# Changing a nanobody against Ribonuclease P protein component 4

The target is Ribonuclease P protein component 4 from Candidatus Micrarchaeota: MDSRRKNIIKSSVSSSIEKLLNQSRTAYSDGNLTRSIRYVRMAFELLKKHKVKLPAELKNSFCRKCCLIWIPDKTLKIKFDTKNNCLRVVCNCGYSKRL

The starting nanobody, numbered sequentially along its chain: DVQLVESGGGSVQAGGSLRLSCAASGRISSFLYMAWFRQAPGKEREFVVAIQISGLYASYADSVKGRFTISVDNAKDTVYLQMNSLKPEDTAVYYCAAIRLGPSGSGQIFYWGLGTQVTVSS

Predicted starting complex, target first:
Amino acid sequence: MDSRRKNIIKSSVSSSIEKLLNQSRTAYSDGNLTRSIRYVRMAFELLKKHKVKLPAELKNSFCRKCCLIWIPDKTLKIKFDTKNNCLRVVCNCGYSKRL
Amino acid sequence: DVQLVESGGGSVQAGGSLRLSCAASGRISSFLYMAWFRQAPGKEREFVVAIQISGLYASYADSVKGRFTISVDNAKDTVYLQMNSLKPEDTAVYYCAAIRLGPSGSGQIFYWGLGTQVTVSS
Repeated sequence: MDSRRKNIIKSSVSSSIEKLLNQSRTAYSDGNLTRSIRYVRMAFELLKKHKVKLPAELKNSFCRKCCLIWIPDKTLKIKFDTKNNCLRVVCNCGYSKRL
Repeated sequence: DVQLVESGGGSVQAGGSLRLSCAASGRISSFLYMAWFRQAPGKEREFVVAIQISGLYASYADSVKGRFTISVDNAKDTVYLQMNSLKPEDTAVYYCAAIRLGPSGSGQIFYWGLGTQVTVSS
């Protein structure tokens, strides 16, 4: 398998990850938290298995610690760190990271 | 290289409403977040709200939640802040901000507007 085919596979996997995260958002809005978390877990396993580089938008769409889909003011809060002049996200599970 | 211009500020009585606008010189879809901050005389700049551009989900400071609403017009590259049930404590210069990640994907780059004055009288 040459590098061109490897890049096509990573692109396909990246598309699958995005679809899973979208399905997670839908499951969350439907009230099915268990299914929502399952979709994020599946997306995270694909990301780890294939070493896919996610754009910042997708990296900031789920919690890597508890696999909760991130929806501002529902499953995370956005806070401003005045000391470091940056935005942070704080997951409902307590995990926090700089955006 | 991106310019943000706020408008819509002014004076209003307590309980009143104002709508602020923030027009961007570039594509707001290229930013991770757009945000509103405010600064009262002698105080530090205070976070008001941020909206994630890709999903249009917002996170509000507790002090404004339920009273303020952020919205986006992608076609006009403009962000709005509808401020209802205004209180004297809301008096401040309101700044629009756009947030992008730095070239390495780490660190945040803030682009700030010049601000618009909001004055709420009791």

Every structure and binding outcome here is predicted by computer, not measured.

## 1. What does L32R/Y33R do in CDR1?

The binder's L32 has no lasting contact, while its Y33 rests against target I78 and L99. The variant is expected to be a weaker binder than the starting design, which remains the current lead. It cannot be placed reliably on the target. A charged arginine may suit those two greasy residues poorly, though either change could be responsible.

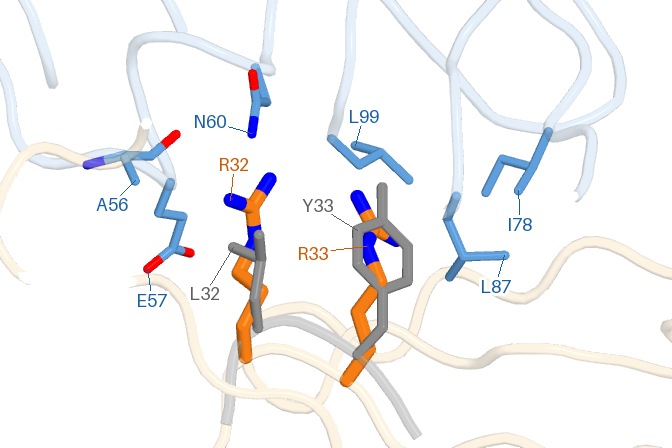
Y33R and L32R near target A56, E57, N60, I78, L87 and L99, with old side chains gray, new ones orange and target residues blue. Throughout, dashed lines are the polar contacts of just the one model drawn; some don't hold up in repeat predictions, and the text doesn't count them.

## 2. How does S54K/S106R fare?

In CDR2, S54 hydrogen-bonds to target E57; in CDR3, S106 makes no regular contact. The pair is expected to give a stronger binder and becomes the current lead. K54 only grazes E57, and R106 stays clear of the target. Attraction between lysine and glutamate may help, but the contacts do not explain the gain.

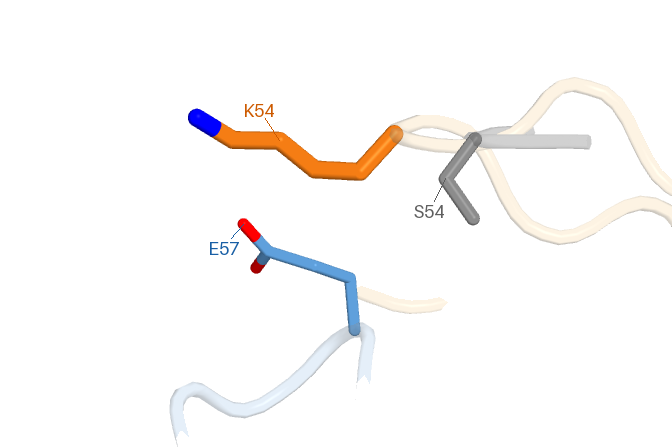
S54K beside target E57.

## 3. What comes of L32H/Y57N?

The binder's L32 now brushes target A56, and Y57 in CDR2 lies against target P72. A stronger binder is expected, so both changes join the current lead.

H32 lightly touches target E57, and N57 keeps the P72 contact. Elsewhere, binder K65 gains a salt bridge to target D73, L101 meets target L99, and the S104 backbone hydrogen-bonds to target K59. The benefit may come from the loops settling differently, and neither change can be credited alone.

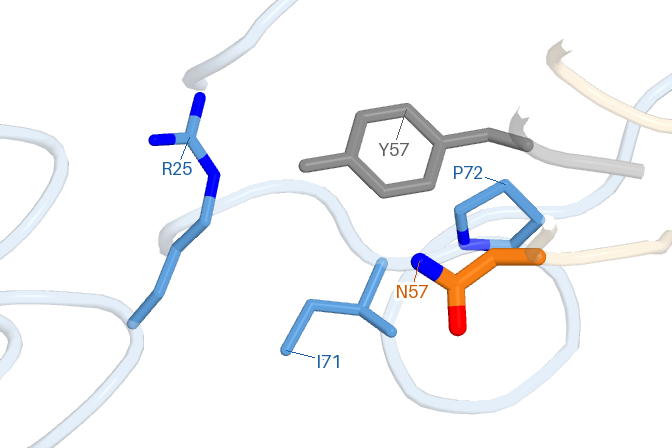
Y57N with target R25, I71 and P72.

## 4. What happens with S59F?

S59 in CDR2 sits against target I78, hydrogen-bonding to its backbone and to target D73. With phenylalanine there, the design is expected to be a much weaker binder.

The ring touches target P72, L76 and I78 but cannot make the serine's hydrogen bonds. Binder Y33 and A50 lose I78, and Y60 loses its backbone bond to target K77. The new greasy contacts probably cannot repay the loss of a close polar fit.

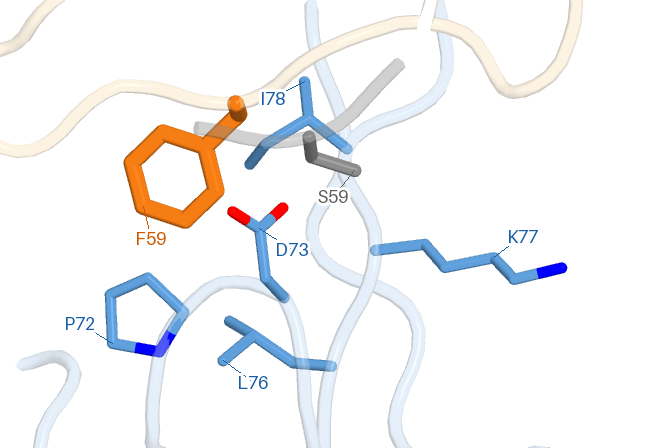
S59F among target P72, D73, L76, K77 and I78.

## 5. And with S59W?

Tryptophan replaces the same serine, the partner of target D73 and I78. This variant is expected to be a weaker binder than the current lead.

W59 reaches target P72, L76, I78 and L99, and binder Y33 gains a bond to the L99 backbone. However, the serine's hydrogen bonds vanish, Y33 and A50 leave I78, and binder F47 leaves target F80. Losing the serine's fit is again the likely cost. Size alone does not set the penalty, since this larger ring does less predicted harm than phenylalanine.

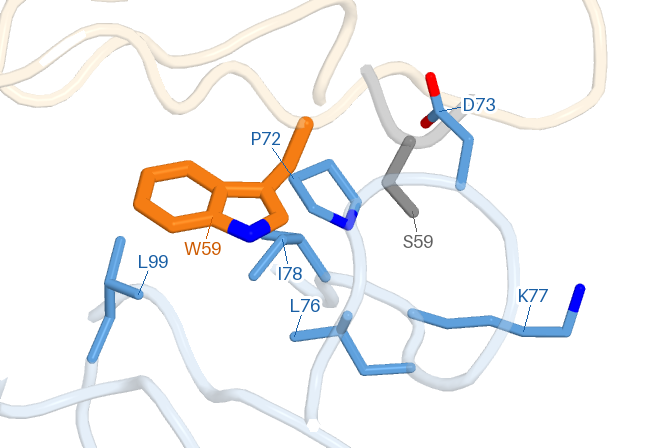
S59W among target P72, D73, L76, K77, I78 and L99.

## 6. What is the effect of Y33R/G102E?

Y33 covers target I78 and L99, while G102 in CDR3 skims target A56. A much weaker binder is expected.

R33 keeps L99 but loses I78, and E102 finds no lasting partner. Binder F47 and A50 lose target F80 and I78, respectively, and the backbone bond from Y60 to target K77 goes too. Arginine probably covers this hydrophobic patch less well than tyrosine, although the glutamate may contribute.

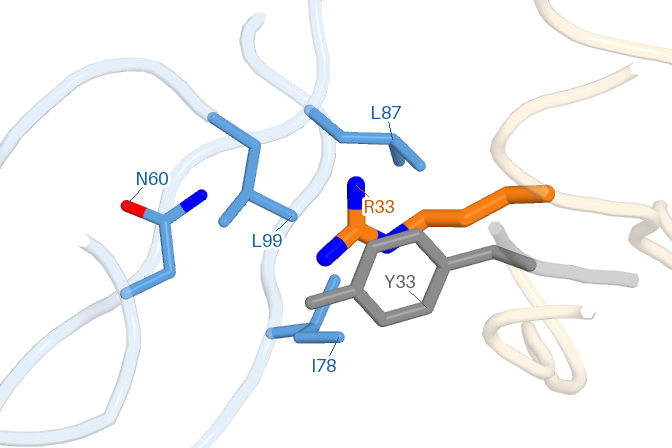
Y33R near target N60, I78, L87 and L99.

## 7. Where does Y33N/F110D leave the design?

Both changes replace aromatic rings: Y33 against target I78 and L99, and F110 in CDR3 against target F80 and C86. The result is expected to be a much weaker binder.

N33 hardly reaches L99, and D110 loses contact. Binder I109 picks up F80, but the CDR3 residues L101, S104 and Q108 lose their respective contacts with target L99, K59 and C86. Short polar side chains probably leave these nonpolar surfaces poorly covered.

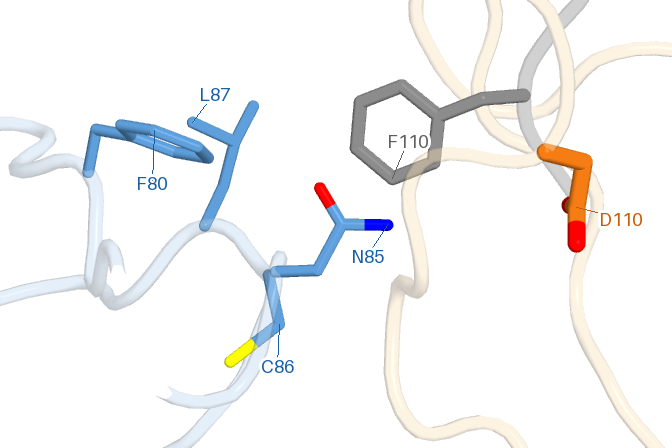
F110D near target F80, N85, C86 and L87.

## 8. How does the binder respond to S59L/I99N?

S59 bonds to target D73 and the I78 backbone, and the binder's I99 in CDR3 leans on target L87. This design is expected to be a far weaker binder, and no dependable bound arrangement emerges. Leucine cannot supply the serine's bonds, and asparagine is a polar partner for a greasy residue, so either could be the cause.

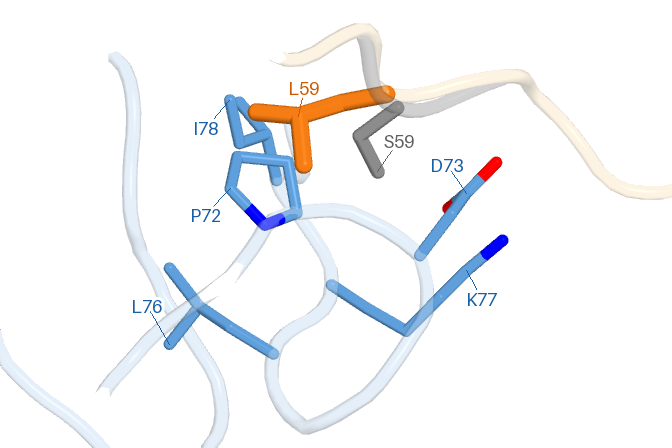
S59L, overlaid on the earlier design's pose, with target P72, D73, L76, K77 and I78.

## 9. What follows from A50M/G105L?

A50 in CDR2 touches target I78, and G105 in CDR3 lies at the fringe of target A56 and L99. Enlarging both is expected to make a much weaker binder.

M50 contacts target I78, L87 and L99, and L105 meets target K59. Binder Y33 loses I78 while gaining a hydrogen bond to target N60, and S104 loses its backbone bond to K59. The added bulk may displace neighbours that already fit.

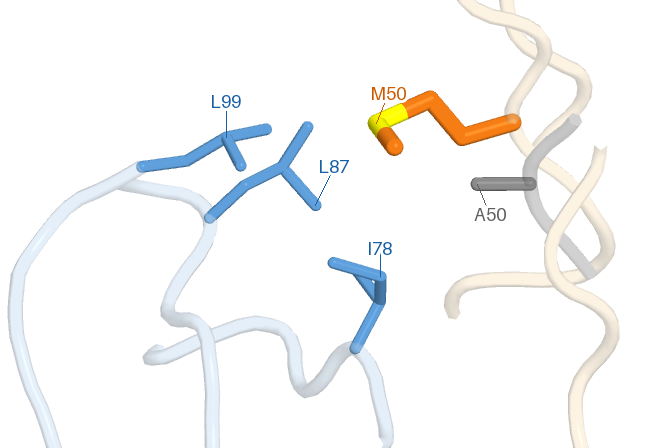
A50M with target I78, L87 and L99.

## 10. What does F110I do?

F110 lays its ring against target F80 and C86. With isoleucine, the design is expected to be a comparable binder, and the current lead stays.

I110 only brushes target F80, N85 and C86, while binder Q108 gains contact with target L99. The ring appears dispensable, at least when its replacement is hydrophobic.

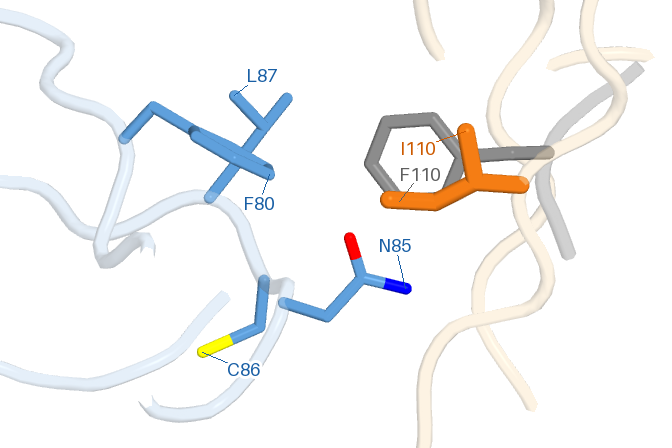
F110I near target F80, N85, C86 and L87.

## 11. How does N57W/I99V compare?

The binder's N57 touches target P72, and its I99 touches target L87. Together the changes are expected to yield a weaker binder.

W57 spreads across target P72, L76 and I78, while the shorter V99 scarcely reaches L87. Binder Y33 loses I78, L101 loses target A56, and K65 trades its salt bridge with target D73 for a backbone hydrogen bond. Crowding by tryptophan, thinner packing by valine, or both could account for the result.

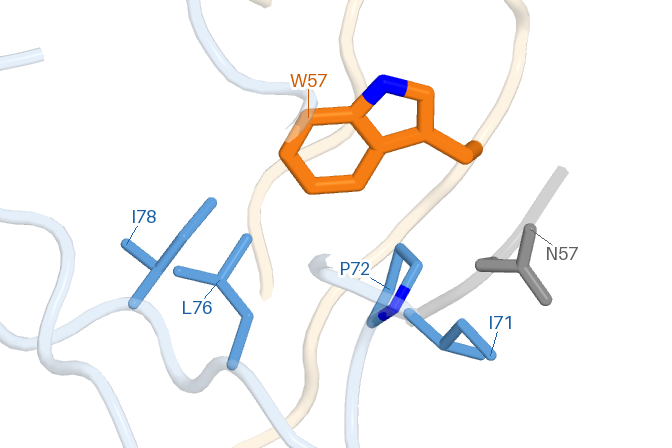
N57W with target I71, P72, L76 and I78.

## 12. What about S59K/G105V?

S59 is hydrogen-bonded to target D73 and I78, and G105 lightly touches target A56 and L99. The expectation is a much weaker binder, with no trustworthy placement on the target. Lysine could in principle pair with D73, but it is probably too long for the serine's niche. Valine may also restrict a loop shape that glycine permits.

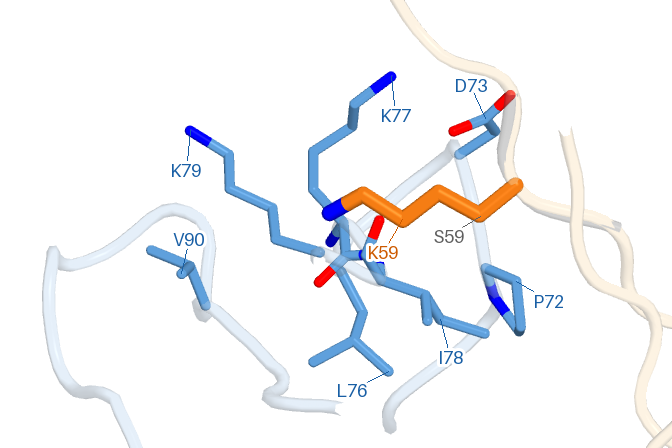
S59K, overlaid on the earlier design's pose, with target P72, D73, L76, K77, I78, K79 and V90.

## 13. What results from N57A/F110I?

N57 rests on target P72, and F110 on target F80 and C86. The variant is expected to be neither a stronger nor a weaker binder, and it is not carried forward.

A57 still touches P72, I110 grazes F80 and target N85, and binder Y33 gains target L87. Since F110I alone makes little difference, the asparagine's amide seems unnecessary here.

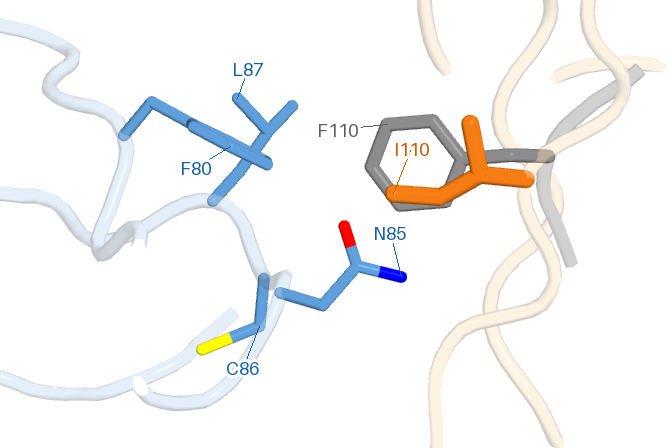
F110I beside target F80, N85, C86 and L87.

## 14. What is the outcome of Q108L?

Q108 in CDR3 lies along target C86 and L87 and hydrogen-bonds to the backbone of target L87 and L99. This single change is expected to produce a much weaker binder, whose position on the target is uncertain. Leucine has no amide to offer, which suggests that the glutamine's backbone bonds anchor the loop even in these greasy surroundings.

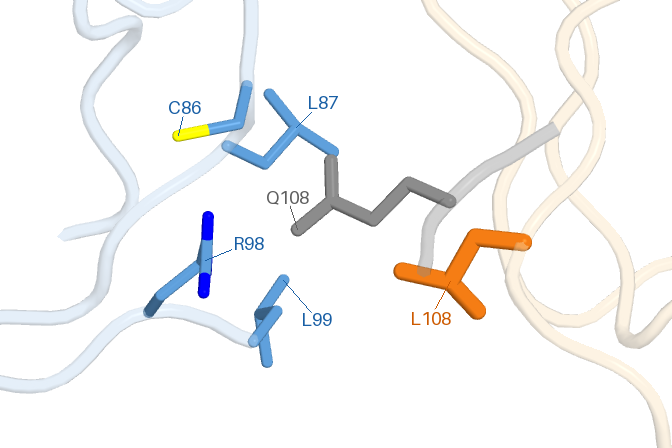
Q108L, overlaid on the earlier design's pose, with target C86, L87, R98 and L99.

## 15. How does Y33I/S59N turn out?

Y33 and S59 both touch target I78; Y33 also meets target L99, and S59 bonds to target D73 and the I78 backbone. A far weaker binder is expected, and no convincing complex is found. Isoleucine is greasy and asparagine can hydrogen-bond, so keeping the general chemistry seems insufficient. Shape probably matters at one or both positions.

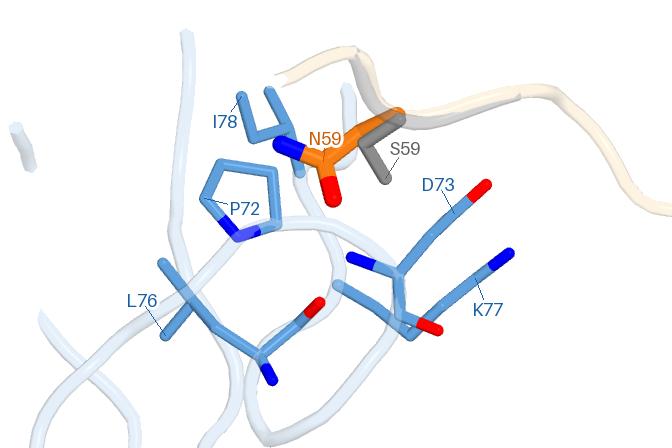
S59N, overlaid on the earlier design's pose, with target P72, D73, L76, K77 and I78.

## 16. What does G102D do in CDR3?

G102 makes only glancing contact with target A56. The variant is expected to be about as strong a binder as the current lead, which is retained. D102 has no consistent partner and probably faces solvent. This tolerance of an acid hints that Y33R was the costlier change in step 6.

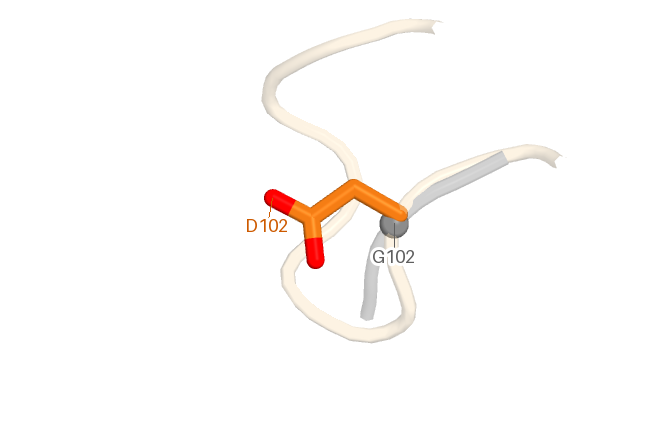
G102D, with no target residue close enough to draw.

## 17. What does I53V do in CDR2?

I53 has no sustained contact with the target. An equally strong binder is expected, roughly speaking, and isoleucine is kept. V53 also stays out of reach, so trimming a methyl group probably leaves the interface undisturbed.

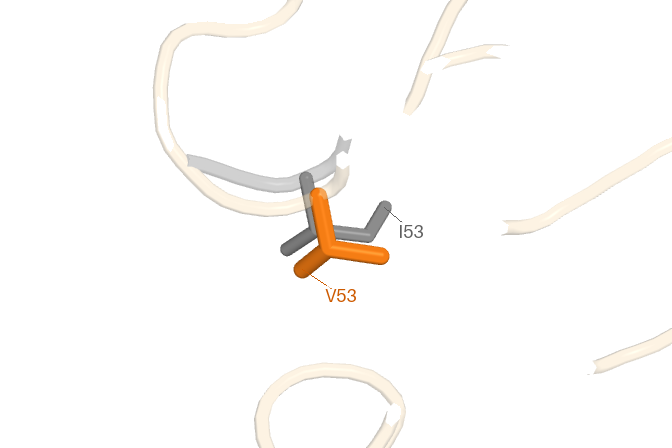
I53V, with no target residue near enough to show.

## 18. What comes of G55H?

G55 in CDR2 makes no lasting contact with the target. With histidine, the design is expected to be a stronger binder and becomes the current lead.

H55 lies against target R25, a helix residue, and hydrogen-bonds to it, while binder N57 gains target I71. A neutral histidine ring can accept a hydrogen bond from arginine, so the change probably extends the interface while sparing its centre.

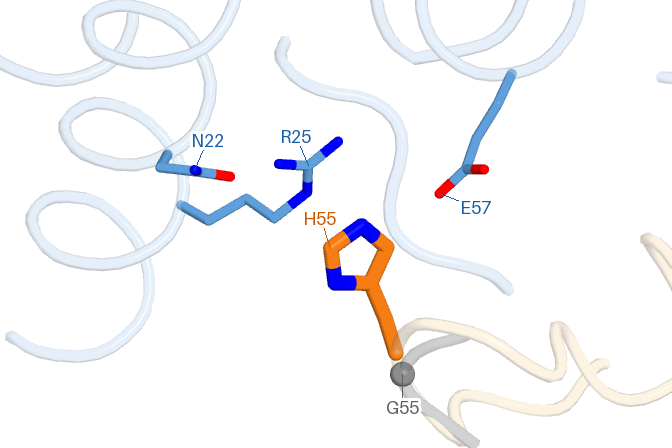
G55H with target N22, R25 and E57.

## Which design is best overall?

It carries L32H/S54K/G55H/Y57N/S106R and is expected to be a much stronger binder than the starting nanobody, with a confidently modelled interface.

Its sequence is: DVQLVESGGGSVQAGGSLRLSCAASGRISSFHYMAWFRQAPGKEREFVVAIQIKHLNASYADSVKGRFTISVDNAKDTVYLQMNSLKPEDTAVYYCAAIRLGPSGRGQIFYWGLGTQVTVSS

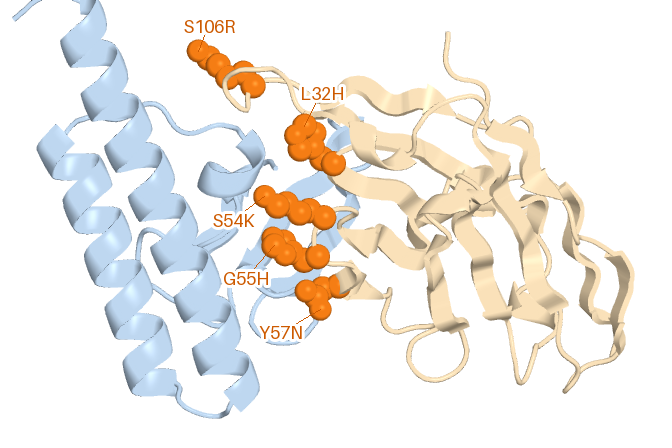
The whole final complex, with the target pale blue, the binder pale orange and side chains that differ from the start as orange spheres.

## What does this target want from a binder?

The predictions favor hydrophobic cover for target I78, F80, L87 and L99, supplied by binder Y33, F37, F47, A50, I99 and L101. Every variant that replaces Y33 fares worse, though always alongside another change. Binder position 110 accepts either phenylalanine or isoleucine.

They also favor precise polar anchors: a small serine at binder position 59 for target D73 and the I78 backbone, and glutamine at 108 for the backbone of target L87 and L99. Framework residues add to these, with Y60 bonding through its backbone and D62 and K65 forming salt bridges to target K77 and D73, respectively.

The predicted gains come from the edges. In the final model, binder K54 forms salt bridges with target E18 and E57, H55 engages target R25, and a modest side chain at 57 suffices against target P72.

The predictions argue against replacing S59 or Q108, putting short polar or charged residues on the hydrophobic patch, and adding bulk at binder positions 50, 57 or 105, though the last two cautions rest on paired changes. Extra contacts seem to help little when they displace ones that already fit.